The target was a gamma carbonic anhydrase family protein from Bdellovibrionales.

Target sequence: MILRTVRGKTPQIDPSCFIAENAVLVGDLVLGRRSSVWYNVTLRADVASIRIGDESNIQDGTVVHGTFEKYATTIGHRVTVGHMVMLHGCRIGDGCLIGMGSVIMDGALVGENSLVGAGSLITEGKIFPPRSLILGRPARRVRELNEGELRGLEESADHYLLYSSWYRPVTAEPPT

Starting minibinder: SREEVVEWVDENFRAEYEANPNISPEEFRKSAERDLAWLREQFPDVSEEFFDELLEVYMGETGEPDFERARRLFQ

Folding the sequences together gives this model.
């Protein structure tokens, strides 16, 4: 990983995390237990903090930033952030799934256990209650999630715990 | 602000009703009550009385909301 101290702040990364070799982690960043940061991800907490909870996954090509003295970015526990997402100065509640290619802008709030559809644009200051299905450019709340969809959010987090475990060293394999 | 709350309610209640055209008045009201309880936490400077008024205006007496009339009442 590329790890950078900025303004006296060094990323605090739990030892249990998986961090891809080319992920860029900068500044006032905290990453919780068993979370994973995948390839070509940039977490740049130079002008505003980034807080990411436990068992969350930040997928390939995603960029996270914020706005100096206005908007930090927070990502809760067991959140799936899909490929090529842009999160800028927003708050993502626990258990959410952010579909690939989405953009979420300053001051937005995605309530816990919500699903943001792929390619959605959540504009500045938009707030969505828990258990929302959120779609579009600009995004709107389409409906509440059903129980099958809620289980799918939990399964996504579990899958990334499994996937990241494949990247840990194999210590018991006998030599041949 | 009150204006932000009204804009949120109009947009979100309309979207839910349009997505669920066969929703019962009781189900729609329950959904709206959950949303407003959460929204109050986001806008602590807006009175509980205002949230109660929004709910009653948007739910309508007959169980079928009139979003254009409701919007006009809260400009």
């Amino acid at each position: 990983m590329i790890l950078r101290t900025v303004r006296g702040k060094t990323p605090q990364i739990d030892p249990s995390c998986f961090i891809a070799e080319n992920a860029v982690l900068v500044g006032d960043l905290v990453l919780g237990r068993r979370s994973s940061v995948w390839y070509n991800v940039t977490l740049r907490a130079d002008v505003a903090s980034i807080r990411i909870g436990d068992e969350s996954n930040i997928q390939d090509g995603t960029v996270v930033h914020g706005t100096f003295e206005k908007y930090a970015t927070t990502i809760g526990h067991r959140v799936t952030v899909g490929h090529m997402v842009m999160l800028h100065g927003c708050r993502i509640g626990d258990g959410c799934l952010i579909g690939m290619g989405s953009v979420i802008m300053d001051g937005a709030l995605v309530g816990e256990n919500s699903l943001v559809g792929a390619g959605s644009l959540i504009t500045e200051g938009k707030i969505f209650p828990p258990r929302s299905l959120i779609l579009g450019r600009p995004a709107r709340r389409v409906r509440e999630l059903n129980e099958g969809e809620l289980r799918g959010l939990e399964e996504s987090a579990d899958h990334y715990l499994l996937y990241s475990s494949w990247y840990r060293p194999v210590t018991a394999e006998p030599p041949t | 602000s009150r204006e932000e709350v009204v804009e949120w309610v109009d947009e979100n209640f309309r979207a839910e009703y349009e997505a669920n055209p066969n929703i019962s008045p009781e189900e729609f009201r329950k959904s709206a009550e959950r949303d407003l309880a959460w929204l109050r936490e986001q806008f602590p400077d807006v009175s509980e009385e205002f949230f109660d008024e929004l709910l009653e205006v948007y739910m309508g007496e007959t169980g079928e909301p009139d979003f254009e009339r409701a919007r006009r009442l809260f400009q």

All structures and binding effects here were computed, and it would take experiments to confirm them.

It seemed that Q42->E + E56->D, when placed in the starting design, was unfavorable to predicted binding. Binder Q42, in helix 2, had rested against target I127, while binder E56, in helix 3, had no lasting contact with the target. The mutant could not be placed on the target with confidence, and the loss could not be assigned to either edit. The starting design remained the running best.

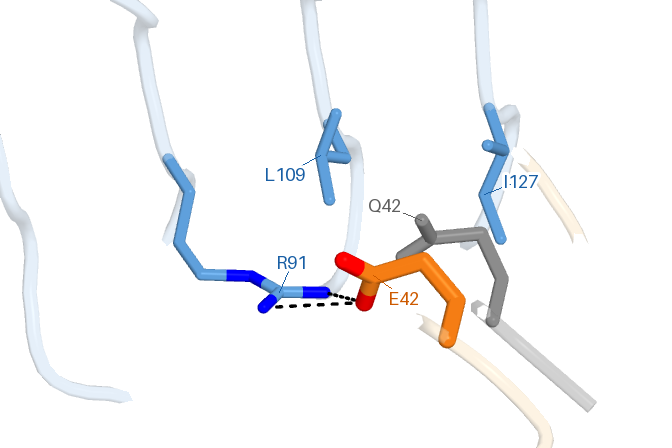
Q42->E is shown with target R91, L109 and I127, with the old side chain gray, the new one orange and target residues blue. Here and below, any dashes link polar atoms that lie close in one sampled model; the description keeps to bonds found in a majority of the models.

The way I saw it, E16->N was a non-event for predicted binding. In helix 1, binder E16 had formed a salt bridge with R141, on a strand of the target. Asparagine made a hydrogen bond to the same arginine, so a neutral polar partner apparently served about as well as a charged one. The edit was not kept.

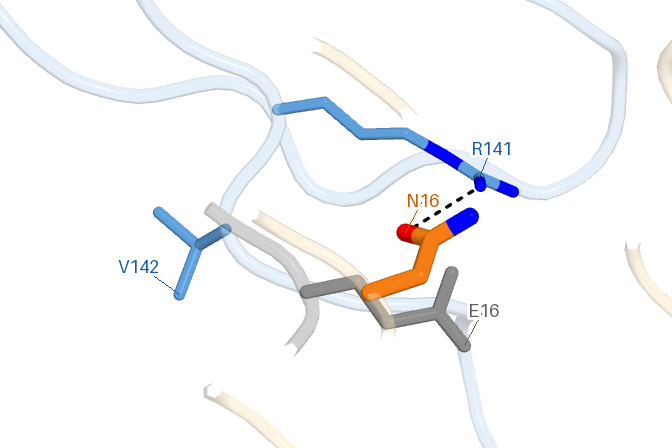
E16->N is shown with target R141 and V142.

On this prediction, E16->N + A19->G made binding stronger. Binder A19, in helix 1, had packed against target V142, whereas glycine only grazed V142 and R143. Binder N16 now lay against target E144 and hydrogen-bonded to its backbone, in place of the old bridge to R141. In helix 2, binder S31 gained a hydrogen bond to E144, although binder R34 came near the like-charged target R131.

Since N16 alone had changed little, removing the methyl group at 19 probably let the binder settle differently along the strand. Glycine was never tested by itself. Both edits entered the running best.

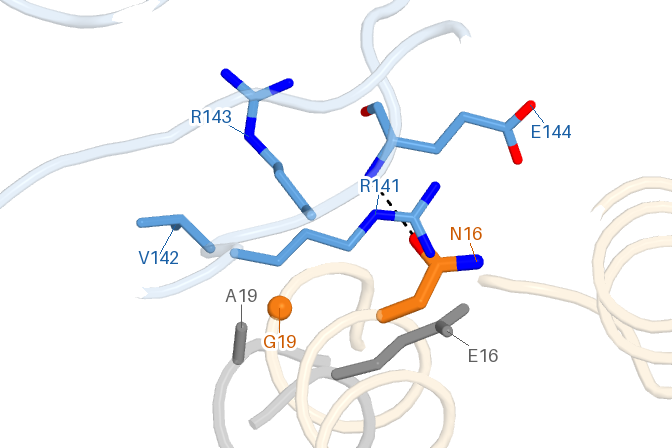
E16->N + A19->G is shown with target R141, V142, R143 and E144.

N20->Y greatly weakened modelled binding to the target. Binder N20, in the loop after helix 1, had leaned on target R143. Tyrosine kept that contact, hydrogen-bonded to R143, and reached target E144 with both packing and a backbone hydrogen bond. The richer contacts did not explain the loss, a reminder that adding interactions need not improve a design. The edit was dropped.

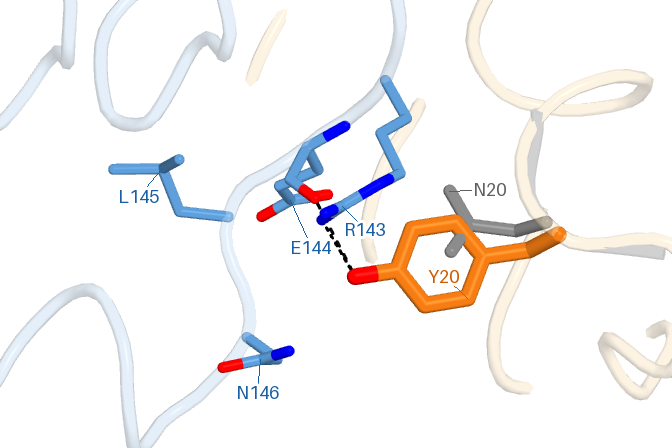
N20->Y is shown with target R143, E144, L145 and N146.

It seemed that E3->R + N12->Q + Q42->E left predicted affinity for the target higher. Binder position 3, in helix 1, had no steady contact before or after. Further along that helix, N12 had only brushed target P129 and R141, and glutamine, one methylene longer, packed against both. Binder E42 traded the contact with target I127 for a salt bridge to R91 and packing on L109, while binder W38 gained contact with target G111.

Better reach at 12 and a charge pair at 42 were both plausible contributors, though neither was isolated. Q42->E had also been part of the first mutant, so its worth may have depended on the surrounding sequence. All three edits joined the running best.

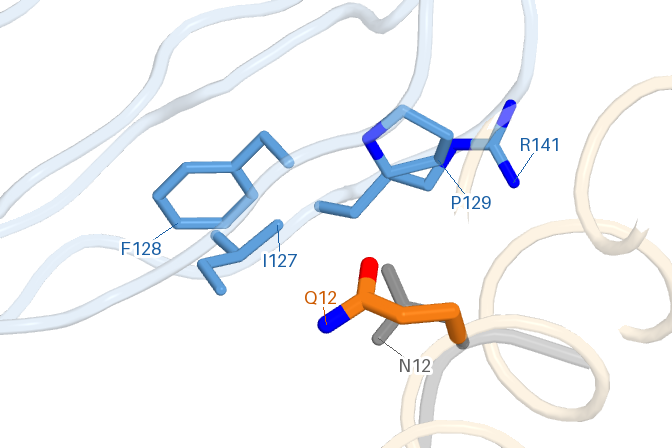
N12->Q is shown with target I127, F128, P129 and R141.

For the W8->F + Q12->R + R34->N variant, computed affinity relative to the running best fell sharply. No reliable binding pose emerged. Binder W8, in helix 1, had packed on target I127 and P129 and hydrogen-bonded to the backbone of I127, and phenylalanine lacks the ring NH for such a bond. Arginine at 12 would have put a positive charge beside target R141, and asparagine at 34 could not keep R34's salt bridge to target E144. Any of these might have mattered, and none was kept.

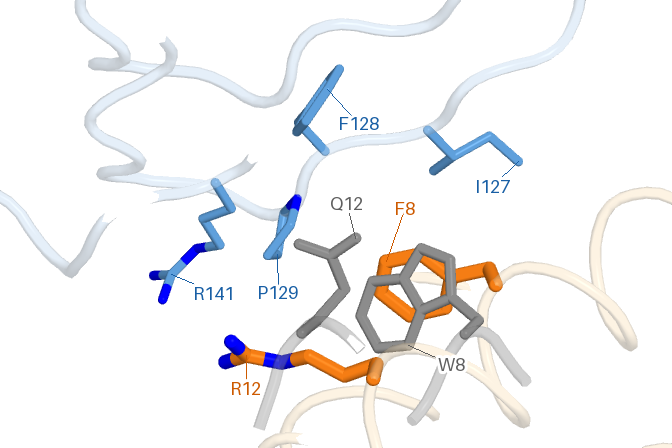
Q12->R and W8->F are shown with target I127, F128, P129 and R141.

It appeared that N20->K, when placed in the running best, was highly unfavorable to predicted binding. Lysine still packed on target R143, but binder N16 lost both its packing and its backbone hydrogen bond with target E144. Charge repulsion from R143 was conceivable, but could not account for the earlier result with neutral tyrosine. A reading that fitted both was that this loop position tolerated larger side chains poorly. N20 stayed.

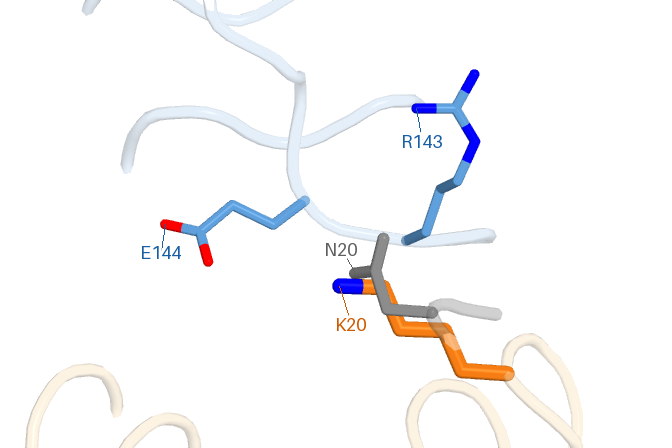
N20->K is shown with target R143 and E144.

As I read the prediction, A15->M was a major loss for binding. Binder A15, in helix 1, had sat against target R141, and with methionine there the model found no convincing arrangement of the complex. The helix probably lay too close to the arginine to accommodate a long side chain. Alanine was retained.

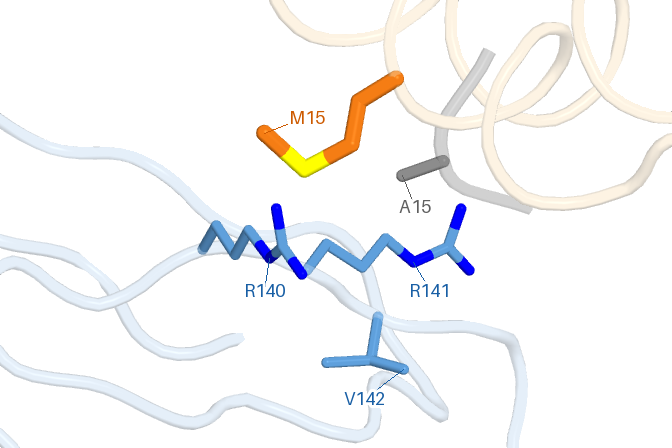
A15->M is shown with target R140, R141 and V142.

On this prediction, E11->G + Q12->N + D35->M made binding much weaker. Binder E11, in helix 1, had formed a salt bridge with target K126. Binder D35, in helix 2, had formed another with target R141 while packing on P129. The mutant removed both acids and shortened the side chain at 12 that had reached P129 and R141, and glycine may also have loosened the helix. Its pose was too uncertain to separate these effects, and the running best stood.

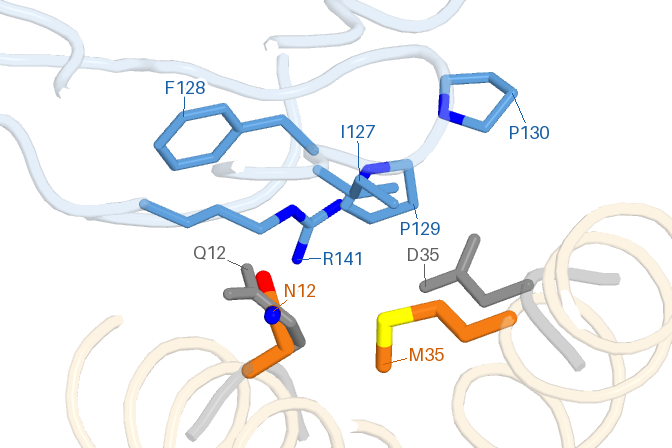
Q12->N and D35->M are shown with target I127, F128, P129, P130 and R141.

R34->I + D35->N severely weakened predicted binding to the target. These neighbors in binder helix 2 had offered complementary charges to the target strand, R34 to E144 and D35 to R141. Neutralizing them would have ended R34's awkward proximity to target R131, but also both salt bridges. No dependable pose was found, suggesting that at least one of the original side chains was important. Neither edit was kept.

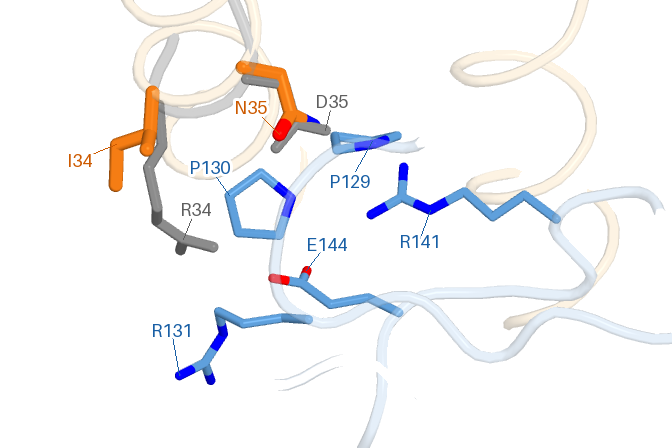
D35->N and R34->I, laid onto the earlier design's pose, are shown with target P129, P130, R131, R141 and E144.

It seemed that Q12->Y + F43->M left computed affinity for the target far lower. Tyrosine at binder position 12 packed on target P129 and R141, as glutamine had. In the loop after helix 2, binder F43 had by then no steady target contact, and methionine merely skimmed target I127. Elsewhere, binder A15 and N16 both came off target R141, and N16 lost its hydrogen bond to the backbone of target E144. The bulky ring may have propped helix 1 away from the strand, though it was not tested alone. The mutant was set aside.

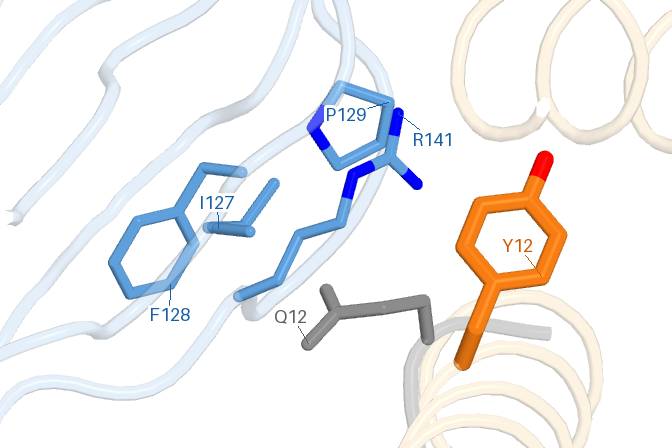
Q12->Y is shown with target I127, F128, P129 and R141.

For the Q12->E + N16->E + L39->D variant, predicted affinity relative to the running best fell steeply. Acids near target R141 might have looked attractive, but binder N16 also lay against target E144, where glutamate could be repelled. Binder L39, in helix 2, had only lightly touched target I127, yet aspartate would suit that greasy neighbor poorly and might have disturbed the binder's own fold. With no trustworthy pose, these remained guesses, and the edits were discarded.

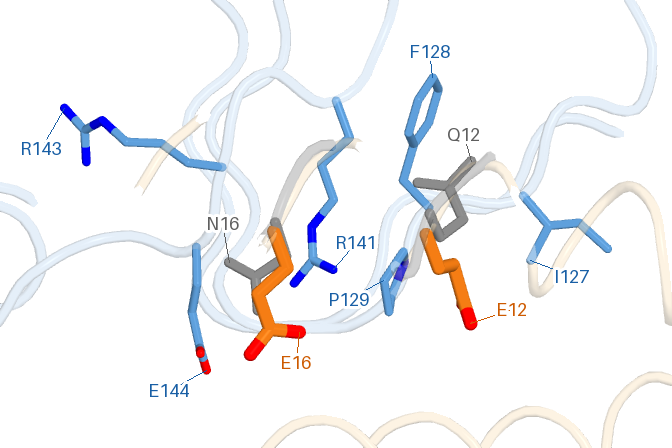
N16->E and Q12->E, laid onto the earlier design's pose, are shown with target I127, F128, P129, R141, R143 and E144.

It appeared that G19->A + W38->Y + E42->Q, when placed in the running best, was very unfavorable to modelled binding. Binder W38, in helix 2, had covered a largely nonpolar patch of target loops formed by L109, G111, I127, F128, P129 and P130. Tyrosine would have brought a hydroxyl to that patch. The other edits restored the methyl group near target V142 and removed the charge paired with target R91. The binding position became uncertain, no single cause could be identified, and nothing was carried forward.

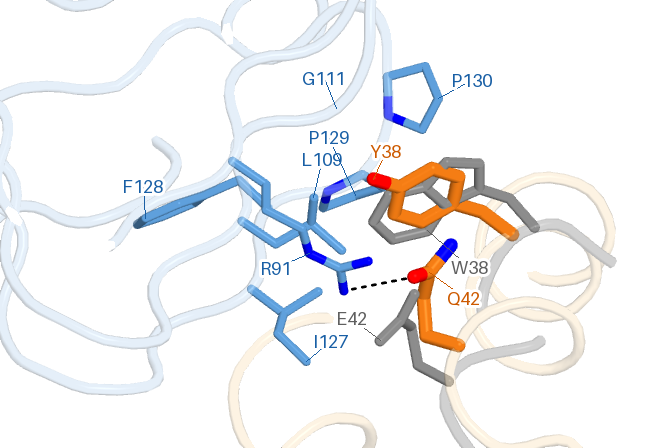
W38->Y and E42->Q are shown with target R91, L109, G111, I127, F128, P129 and P130.

The way I saw it, N16->M + E42->Q was a heavy loss for predicted binding. Binder N16 had packed on target R141 and E144 and hydrogen-bonded to the E144 backbone. Methionine, with no amide to offer, made only glancing contact with R141 and V142. Binder Q42 returned to target I127, giving up R91 and L109. Binder Q12 also slipped off target P129, and binder A15 off R141. Losing polar anchors on both helices probably loosened the fit, and the running best was unchanged.

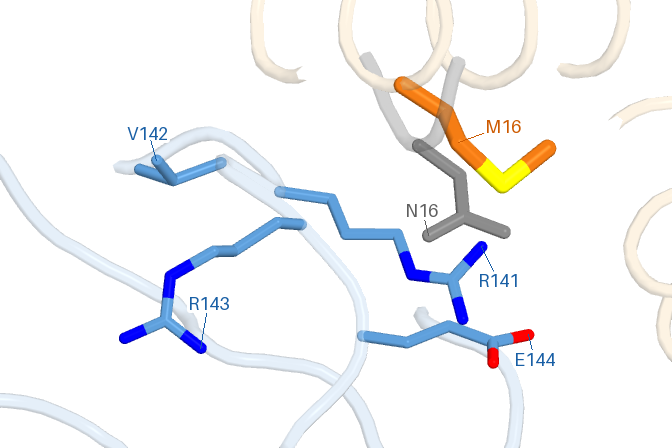
N16->M is shown with target R141, V142, R143 and E144.

On this prediction, W38->F made binding stronger. Binder F38 covered the same target residues as tryptophan had, namely L109, G111 and I127 through P130. The one new contact, binder D35 approaching the like-charged target E144, was hardly an advantage, so the contacts did not explain the gain. The smaller, wholly nonpolar ring may simply have fitted the patch better. The edit entered the running best.

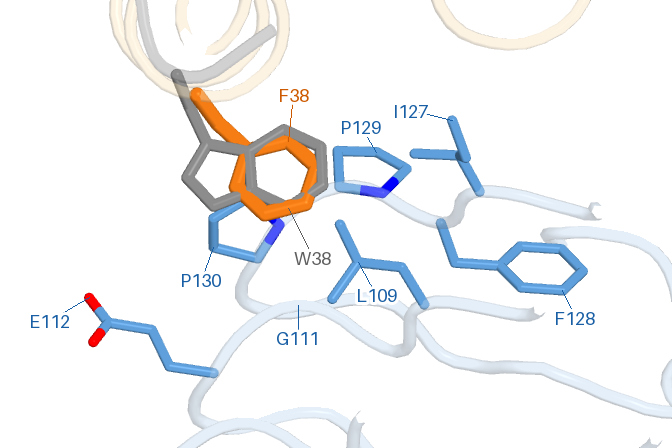
W38->F is shown with target L109, G111, E112, I127, F128, P129 and P130.

A15->S + R34->P greatly weakened computed binding to the target. Serine would have put a hydroxyl where binder A15 met target R141. Proline removed binder R34's salt bridge to target E144 and its packing on R131, and would be expected to distort helix 2. The complex could not be modelled with confidence, so this mutant said little about serine alone. Neither edit was kept.

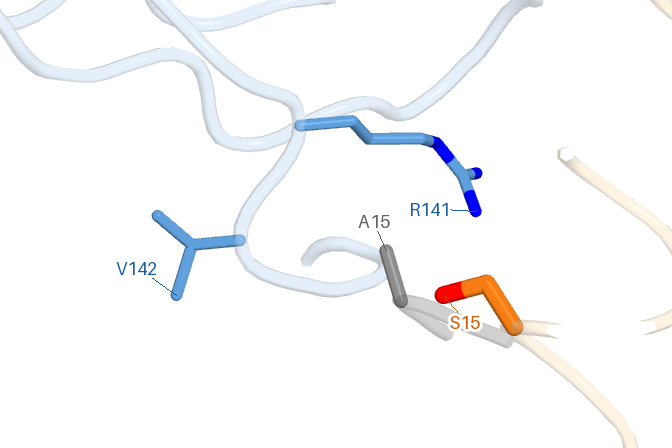
A15->S is shown with target R141 and V142.

The best design overall carried E3->R + N12->Q + E16->N + A19->G + W38->F + Q42->E. It had a confidently modelled interface and was predicted to bind far better than the starting design.

Final sequence: SRREVVEWVDEQFRANYEGNPNISPEEFRKSAERDLAFLREEFPDVSEEFFDELLEVYMGETGEPDFERARRLFQ

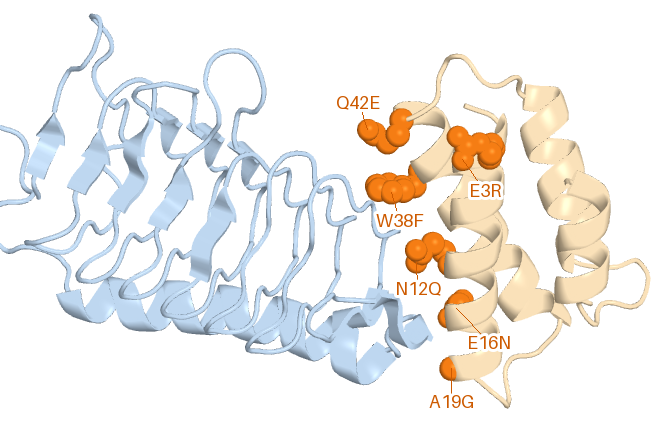
The whole final complex is shown with the target pale blue, the binder pale orange and the side chains that differ from the start as orange spheres.

Taken together, the predictions favored a binder that met the target's nonpolar loops with aromatic rings. Phenylalanine at binder position 38 did better than tryptophan over target L109, G111 and I127 through P130. Binder W8 packed on target I127 and P129 while hydrogen-bonding to the I127 backbone. Around these rings, the favored design paired opposite charges: binder E11 with target K126, E42 with R91, D35 with R141, and R34 with E144. Those pairs and W8 were changed only in combinations, so their individual worth remained uncertain.

Along the target strand from R141 to E144, the predictions favored a close fit with modest side chains. That meant binder Q12 reaching target P129 and R141, a small A15 against R141, and N16 bonding to the E144 backbone with G19 nearby. Binder N20 rested on target R143, and binder S31 offered a hydrogen bond to E144. The clearest thing to avoid was added bulk at binder positions 15 and 20. Less directly, the predictions argued against a large ring at 12, a nonpolar residue at 16, proline in helix 2, and stripping away the paired charges.